# Substitutions in a minibinder against Bacteroides graminisolvens DNA primase

The target is DNA primase from Bacteroides graminisolvens.

Target sequence: MIFPVIDSGDVVGYVARHTWSKEEIDNYNRKAKRAGEYQIRRFNNSTQNDFVKLLYNYDAVIEDETDTVILVEGIFDVVAITRKLELYDNPHFVAVATFGKKVSQAQIYKLQTKGVRTVVLGFDGDAVSAIKQTATELSPYFEVFIADIADPTKDWQDLTDTDIFEIFSGRLRSPLEYKLSKLQE

Starting minibinder: ELREKDYYLRLPRDATPLYVRQQVFRLLHRLGLRRPRPLPPQGGDHVYSAQDAAGRHYLAFARMLPGPRGPFARWRVRVRPATDAEAAAL

A model of the two together, with the target as the first chain:
Amino acid sequence: MIFPVIDSGDVVGYVARHTWSKEEIDNYNRKAKRAGEYQIRRFNNSTQNDFVKLLYNYDAVIEDETDTVILVEGIFDVVAITRKLELYDNPHFVAVATFGKKVSQAQIYKLQTKGVRTVVLGFDGDAVSAIKQTATELSPYFEVFIADIADPTKDWQDLTDTDIFEIFSGRLRSPLEYKLSKLQE
Amino acid sequence: ELREKDYYLRLPRDATPLYVRQQVFRLLHRLGLRRPRPLPPQGGDHVYSAQDAAGRHYLAFARMLPGPRGPFARWRVRVRPATDAEAAAL
Repeated sequence: MIFPVIDSGDVVGYVARHTWSKEEIDNYNRKAKRAGEYQIRRFNNSTQNDFVKLLYNYDAVIEDETDTVILVEGIFDVVAITRKLELYDNPHFVAVATFGKKVSQAQIYKLQTKGVRTVVLGFDGDAVSAIKQTATELSPYFEVFIADIADPTKDWQDLTDTDIFEIFSGRLRSPLEYKLSKLQE
Repeated sequence: ELREKDYYLRLPRDATPLYVRQQVFRLLHRLGLRRPRPLPPQGGDHVYSAQDAAGRHYLAFARMLPGPRGPFARWRVRVRPATDAEAAAL
């Protein structure tokens, strides 16, 4: 299954998603790891493109209209958040994917050129160190909040609609609040 | 051109300021307003600006209304044209 990455109306890359379920991939990879064989990935990025510089769904970010961007890791996280927060009819709040647990200066620049003021960092619950570092990197340029999934075994696709609403309605943390909440672990 | 009018939202009682902004910005978009911005709060109100297609400035004032305990609360969003003095300051 192939997903185009679009920037300014141009296809600038592709993401290939394996057609197997998460469980099928996990079962295969356990066997492959024990056998010393290559493991497969659910998502593969086109090798001719520098995905560190790209944002999935960037064309939904509208100059001087989009106030807040929700940064997530992958394409299906964008789809889940967009549907569950009903962002289709609100151009001021847009979810985009970084294709990983980091944000680059090029990705930051792309958001700045659109006049984005606020970033909600929505990386997966197992990414505590990456979340802390990324929030620090974003803070000179944006107001930053963290949408804390909390469960390290889950991503946005694993959450119910109620879970997502509870995070966004009552559990958006400042970087300081997030750091403090993780000191008790 | 929009006249002063009150709109009502039902939001979680523990809604964060950013969630309130999201819902107010969606309302402003549905009213045909553009380029919304958060402004410093005034009294008990969250305050926002926006513009119509002709560039006229509007203000929105959002506050939680008192009411019975529960998981949701009513919010009033009052939307009106900015005065000339207010528009000049924007």

All structures and binding outcomes described here are computational predictions, and none comes from an assay.

## Round 1: R34Q and P36E

Together, R34Q and P36E are predicted to impair binding severely. In the starting design, the initial reference, binder loop residue Arg34 forms a salt bridge with target Glu65, and Pro36 rests against target His92. The variant cannot be placed reliably on the target. Removing a positive charge and adding a negative one probably suits this acidic target loop poorly, but the two effects cannot be separated.

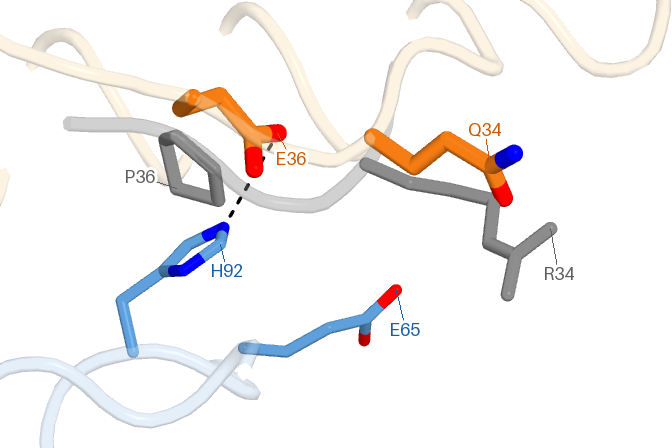
R34Q and P36E near target Glu65 and His92, with old side chains in gray, new ones in orange and target residues in blue. In every panel, a dashed line is a polar contact in that particular model; the discussion ignores those that don't recur across predictions.

## Round 2: Q22N

Q22N scores below the reference. Gln22, in the binder's first helix, makes a backbone hydrogen bond with target Asn90 and lies against target Phe93. Asn22, one methylene shorter, still engages both, so the local contacts do not readily explain the decline. Farther away, binder Arg34 loses its salt bridge with target Glu65, which may contribute.

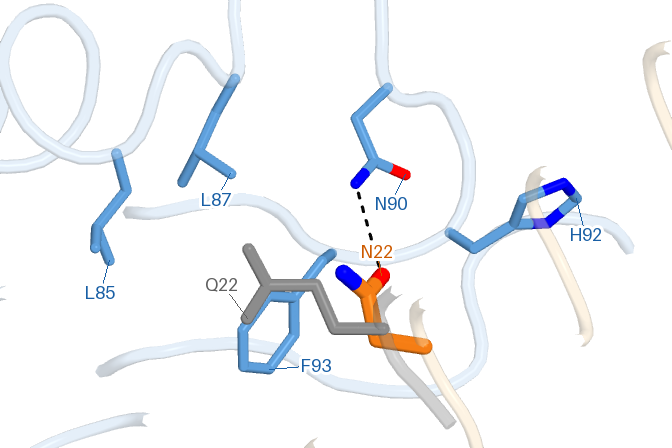
Q22N with target Asn90, His92 and Phe93.

## Round 3: R26E

Predicted affinity decreases sharply with R26E. Arg26, one helical turn beyond Gln22, pairs with target Glu86 and leans on target Asn90. Glu26 makes only a hydrogen bond to Asn90. The charge reversal removes the salt bridge and puts a carboxylate near target Glu86 and Asp89, where it is likely to be repelled.

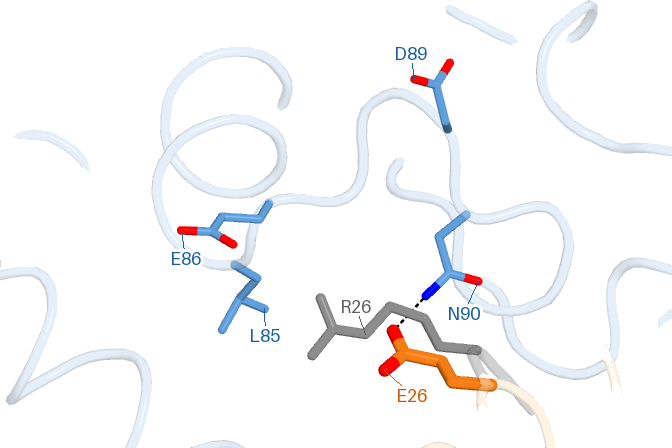
R26E with target Leu85, Glu86, Asp89 and Asn90.

## Round 4: A15N and L18H

The variant carrying A15N and L18H underperforms in silico by a wide margin. Binder loop residue Ala15 only grazes target Ser169, whereas Leu18, in the first helix, sits among target Phe93, Thr118, Phe145 and Leu172. No dependable binding geometry emerges for the variant. A polar imidazole on this largely hydrophobic patch is the likelier cause, although neither substitution is tested alone.

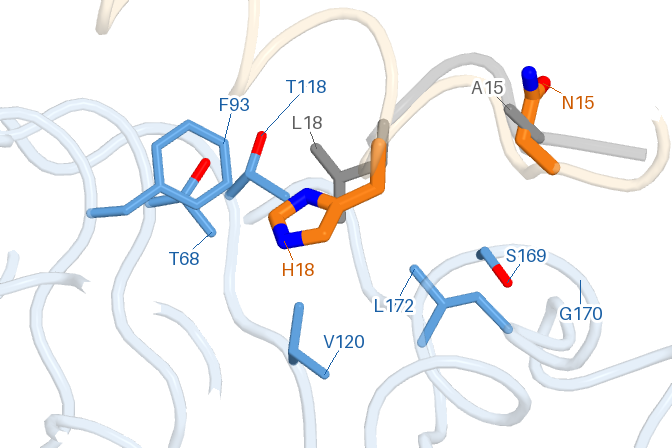
A15N and L18H, laid onto the reference pose, with target Phe93, Thr118, Ser169 and Leu172.

## Round 5: R30M and R34L

Combining R30M with R34L is computed to be unfavorable. Binder Arg30, in the first helix, and Arg34, in the following loop, form salt bridges with target Asp89 and Glu65, respectively. Met30 finds no lasting partner, and Leu34 merely lies against Glu65. The loss of two charge pairs plausibly explains the result, since nonpolar side chains offer little to carboxylates.

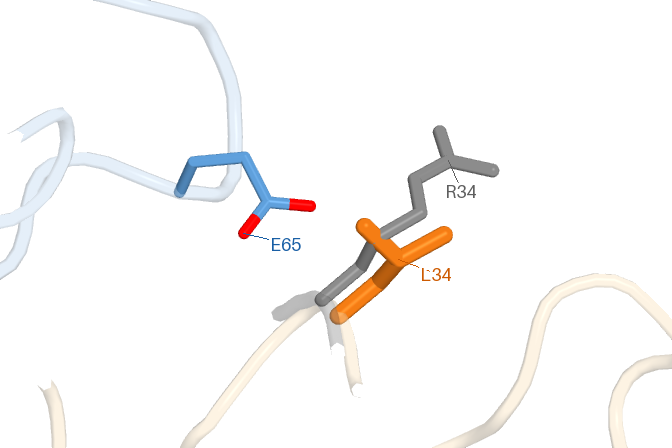
R34L beside target Glu65.

## Round 6: P36K

P36K scores far below the reference. Lys36 keeps the proline's contact with target His92 and adds a salt bridge to target Glu65, so its own contacts do not account for the drop. Elsewhere, binder Leu18 and Arg21 both lose contact with target Phe93. Proline restricts the backbone, and it may hold this loop in a shape that matters more than an additional charge pair.

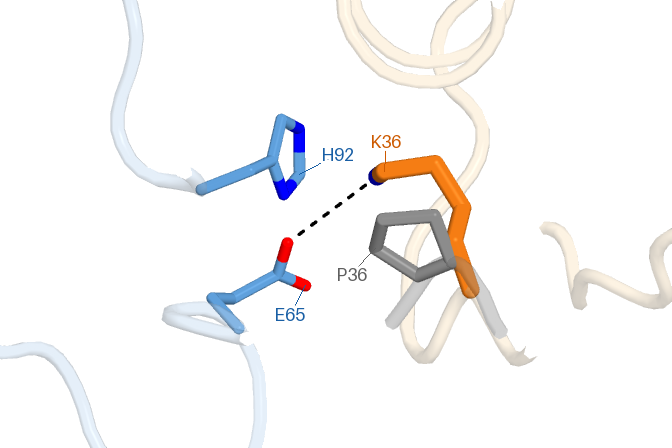
P36K with target Glu65 and His92.

## Round 7: A15G and F25L

A15G with F25L is predicted to impair binding. Gly15, like the alanine, only brushes target Ser169, and Leu25 in the first helix meets the same target residues as Phe25, namely Asp67 and His92. Binder Leu18 and Arg21 again lose their contacts with target Phe93. An aromatic ring may cover His92 better, or glycine may loosen the loop; this round cannot distinguish the two.

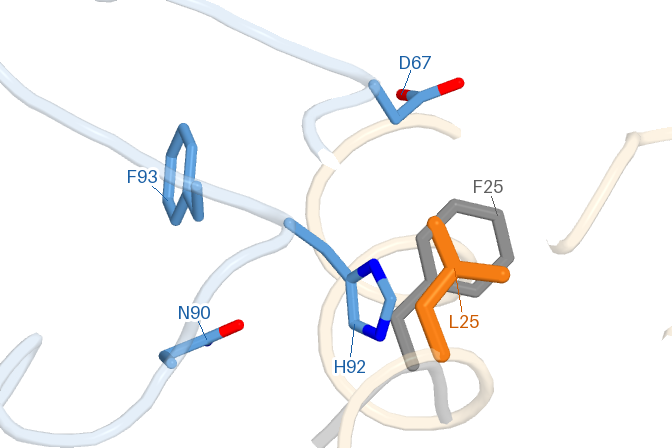
F25L with target Asp67, Asn90, His92 and Phe93.

## Round 8: Y19K and R26Y

With Y19K and R26Y, predicted affinity decreases greatly. Both positions lie in the first helix, where Tyr19 contacts target Phe168 and Ser169, and Arg26 contacts target Glu86 and Asn90. The variant's placement is too uncertain to assign new contacts. It gives up both an aromatic ring beside a phenylalanine and a cation beside a glutamate, and either loss could be responsible.

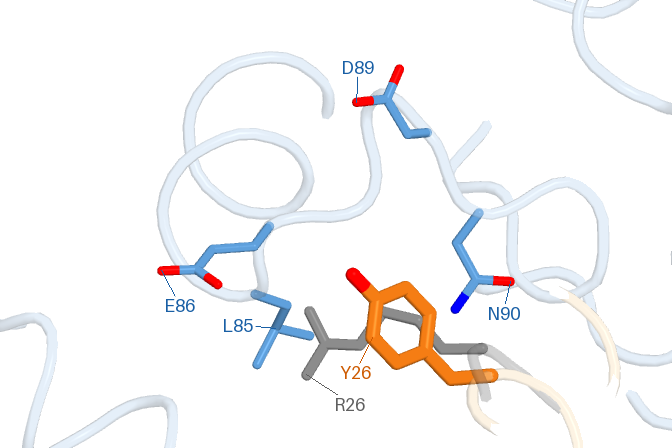
R26Y with target Leu85, Glu86, Asp89 and Asn90.

## Round 9: D14N and R35W

The loop substitutions D14N and R35W together underperform the reference in silico. Binder residue 14 stays at the fringe of target Ser169 and Gly170. Trp35 keeps the arginine's backbone hydrogen bond with target Glu65, adds another hydrogen bond to it, and lies against both Glu65 and target Asp64. These gains may be outweighed by losses elsewhere, as binder Pro12 leaves target Ser169, and Leu18 and Arg21 leave target Phe93. The starting design remains the reference.

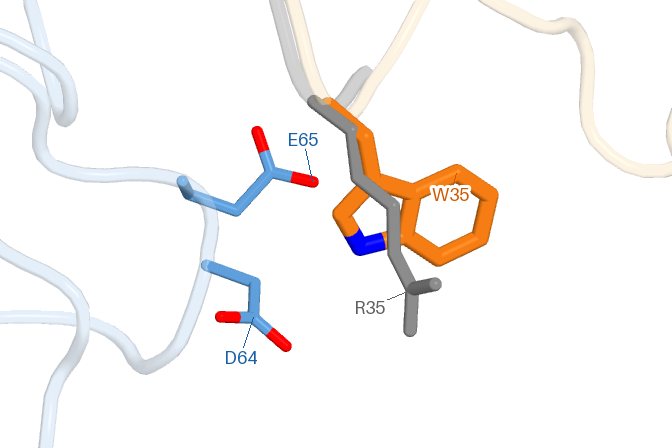
R35W beside target Asp64 and Glu65.

## Round 10: T16V and L28M

T16V with L28M is predicted to improve binding. In the loop before the first helix, Val16 preserves the threonine's backbone-to-backbone hydrogen bond with target Ser169 and its contact with target Gly170, and also reaches target Leu172. Helix residue 28 has no persistent target contact as either leucine or methionine.

Valine has nearly the shape of threonine, with a methyl in place of the hydroxyl, which should suit a neighboring leucine. T16V is thus the more plausible contributor, although it is not isolated. Among other shifts, binder Gln22 loses its backbone hydrogen bond with target Asn90. Both substitutions are carried into the new reference.

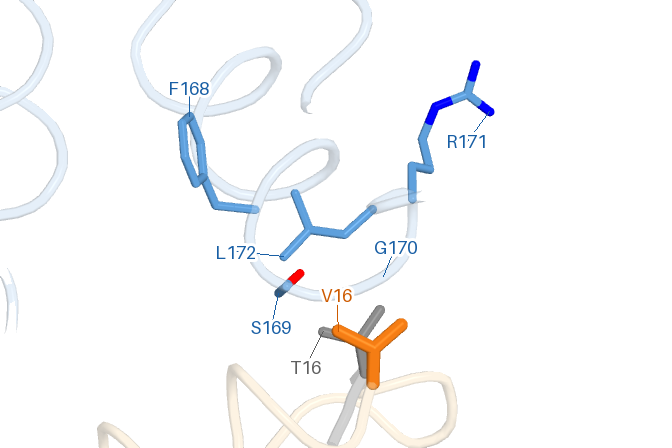
T16V with target Ser169, Gly170 and Leu172.

## Round 11: Q22E and R35Y

Q22E and R35Y jointly score far below the new reference. In that design, binder Gln22 hydrogen-bonds to target Asp67 and Thr68 and touches Phe93, while binder Arg35 has a salt bridge with target Asp64 and a backbone hydrogen bond with Glu65. The variant yields no trustworthy bound arrangement. Glu22 would bring a negative charge close to Asp67, and Tyr35 cannot form the salt bridge, so both could worsen the electrostatic match.

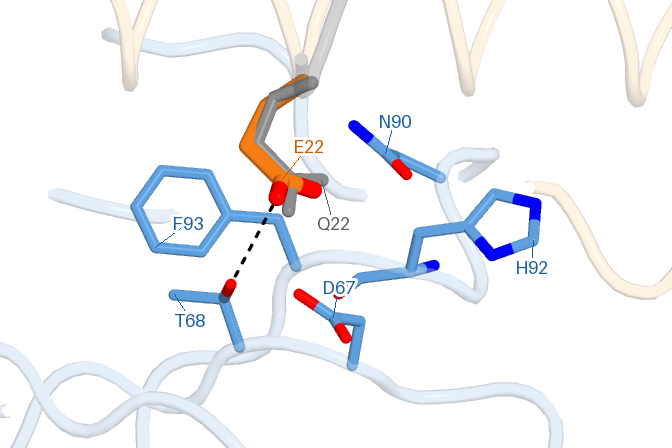
Q22E with target Asp67, Thr68, Asn90 and Phe93.

## Round 12: Q22M

Predicted affinity increases with Q22M. Met22 gives up the glutamine's hydrogen bonds to target Asp67 and Thr68, stays against target Phe93 and restores the backbone hydrogen bond with target Asn90. Binder Pro12, Tyr19 and Arg21 regain contact with target Ser169, Phe168 and Phe93, respectively, although the loop after the helix loses some contacts.

A long, flexible, nonpolar side chain appears to suit Phe93 and may seat the helix better. This reading also fits the shorter Asn22 and the charged Glu22. Q22M joins T16V and L28M in the reference.

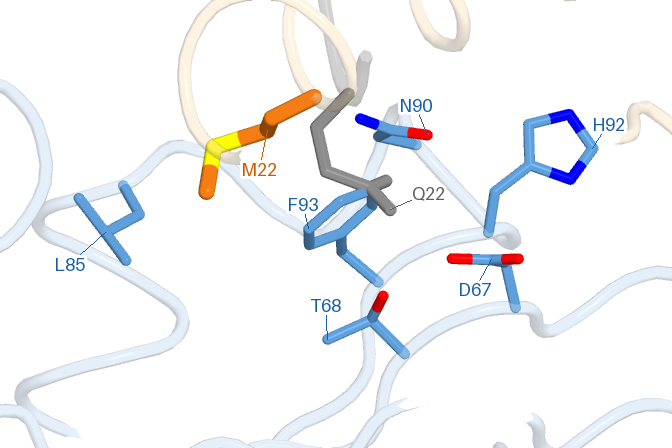
Q22M with target Asp67, Thr68, Leu85, Asn90 and Phe93.

## Round 13: R26E and R37Q

R26E combined with R37Q is computed to be strongly unfavorable. In the reference, binder Arg26 forms salt bridges with target Glu86 and Asp89 and hydrogen-bonds to the backbone of target Leu85 and Glu86. Glu26 loses all of this and only skims target His92. Replacing binder loop residue Arg37 removes a positive charge close to target Arg117, but also most of the contact with it. Any relief of repulsion is probably overwhelmed by R26E, which is highly unfavorable alone in round 3.

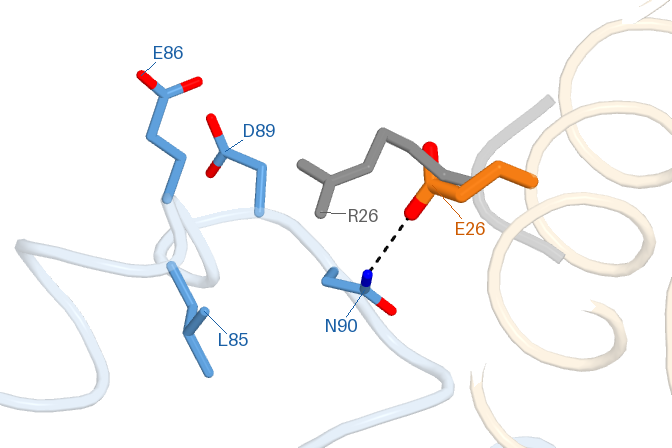
R26E near target Leu85, Glu86, Asp89 and Asn90.

## Round 14: R21Y

R21Y is predicted to impair binding substantially. From the first helix, Arg21 forms salt bridges with target Asp67 and Glu143, hydrogen-bonds to target Thr118 and lies along target Phe93. Tyr21 touches Asp67 and Phe93 but makes none of the polar interactions. The backbone hydrogen bond of binder Val16 also moves from target Ser169 to Phe168, suggesting that the arginine helps to position the binder.

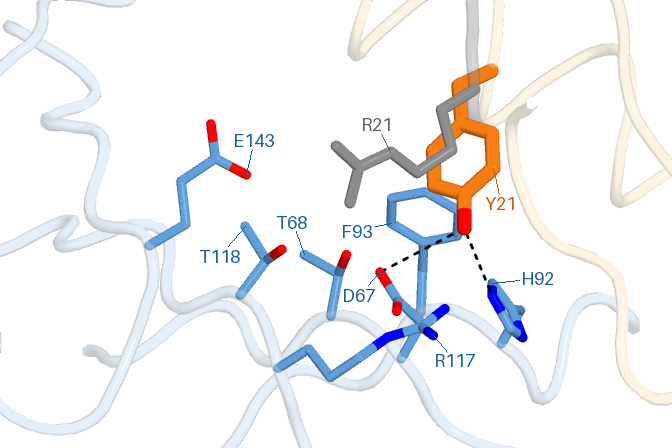
R21Y with target Asp67, Phe93, Thr118 and Glu143.

## Round 15: R26F

The R26F variant falls far short of the reference in silico. Phe26 rests against target Asp89 and Asn90, but its ring cannot reproduce the arginine's salt bridges or hydrogen bonds. Nearby, binder Arg30 also loses its salt bridge with Asp89. Taken with the glutamate and tyrosine variants, this suggests that the site calls for a positively charged hydrogen-bond donor and that bulk is insufficient.

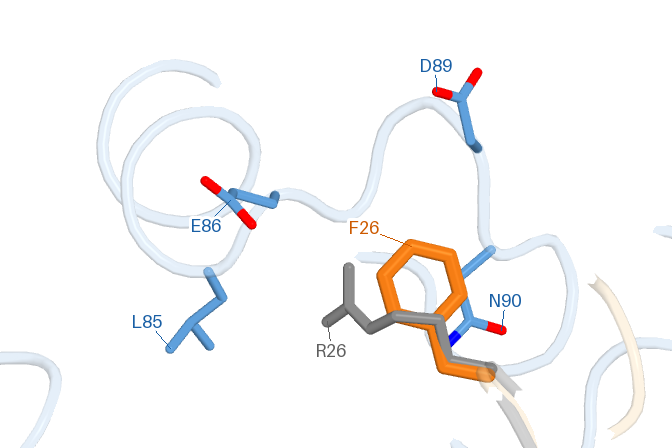
R26F with target Leu85, Glu86, Asp89 and Asn90.

## The design with T16V, Q22M and L28M

The best design overall is the reference from round 12. It scores far above the starting design, and its interface is predicted with confidence.

Final minibinder: ELREKDYYLRLPRDAVPLYVRMQVFRLMHRLGLRRPRPLPPQGGDHVYSAQDAAGRHYLAFARMLPGPRGPFARWRVRVRPATDAEAAAL

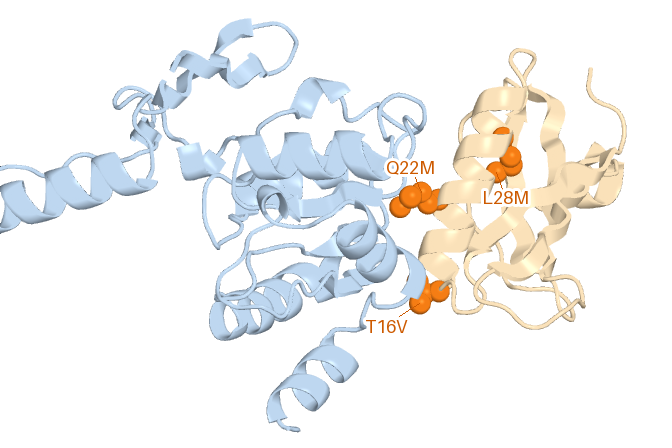
The final complex, with the target in pale blue, the binder in pale orange and the side chains of Val16, Met22 and Met28 as orange spheres.

The predictions favor an interface carried by the binder's first helix and its flanking loops. At the center, they prefer nonpolar side chains: Val16, Leu18 and Met22 together cover target Phe93, Phe145 and Leu172. Aromatic Tyr19 and Phe25 extend the contact to target Phe168 and His92. Of these five binder positions, only 22 is varied alone, so the other preferences are less certain.

Around this center, the models favor arginines facing the target's acidic residues. The evidence is clearest for binder Arg21, paired with target Asp67 and Glu143, and binder Arg26, paired with target Glu86 and Asp89. Arg30, Arg34 and Arg35 supply further salt bridges from the binder, and proline is preferred at position 36.

The predictions argue against placing carboxylates near the target's acidic residues, replacing salt-bridging arginines with aromatic or aliphatic residues, and putting polar groups on the hydrophobic patch. Added contacts in the binder's loop, as with Lys36 or Trp35, do not by themselves ensure higher predicted affinity.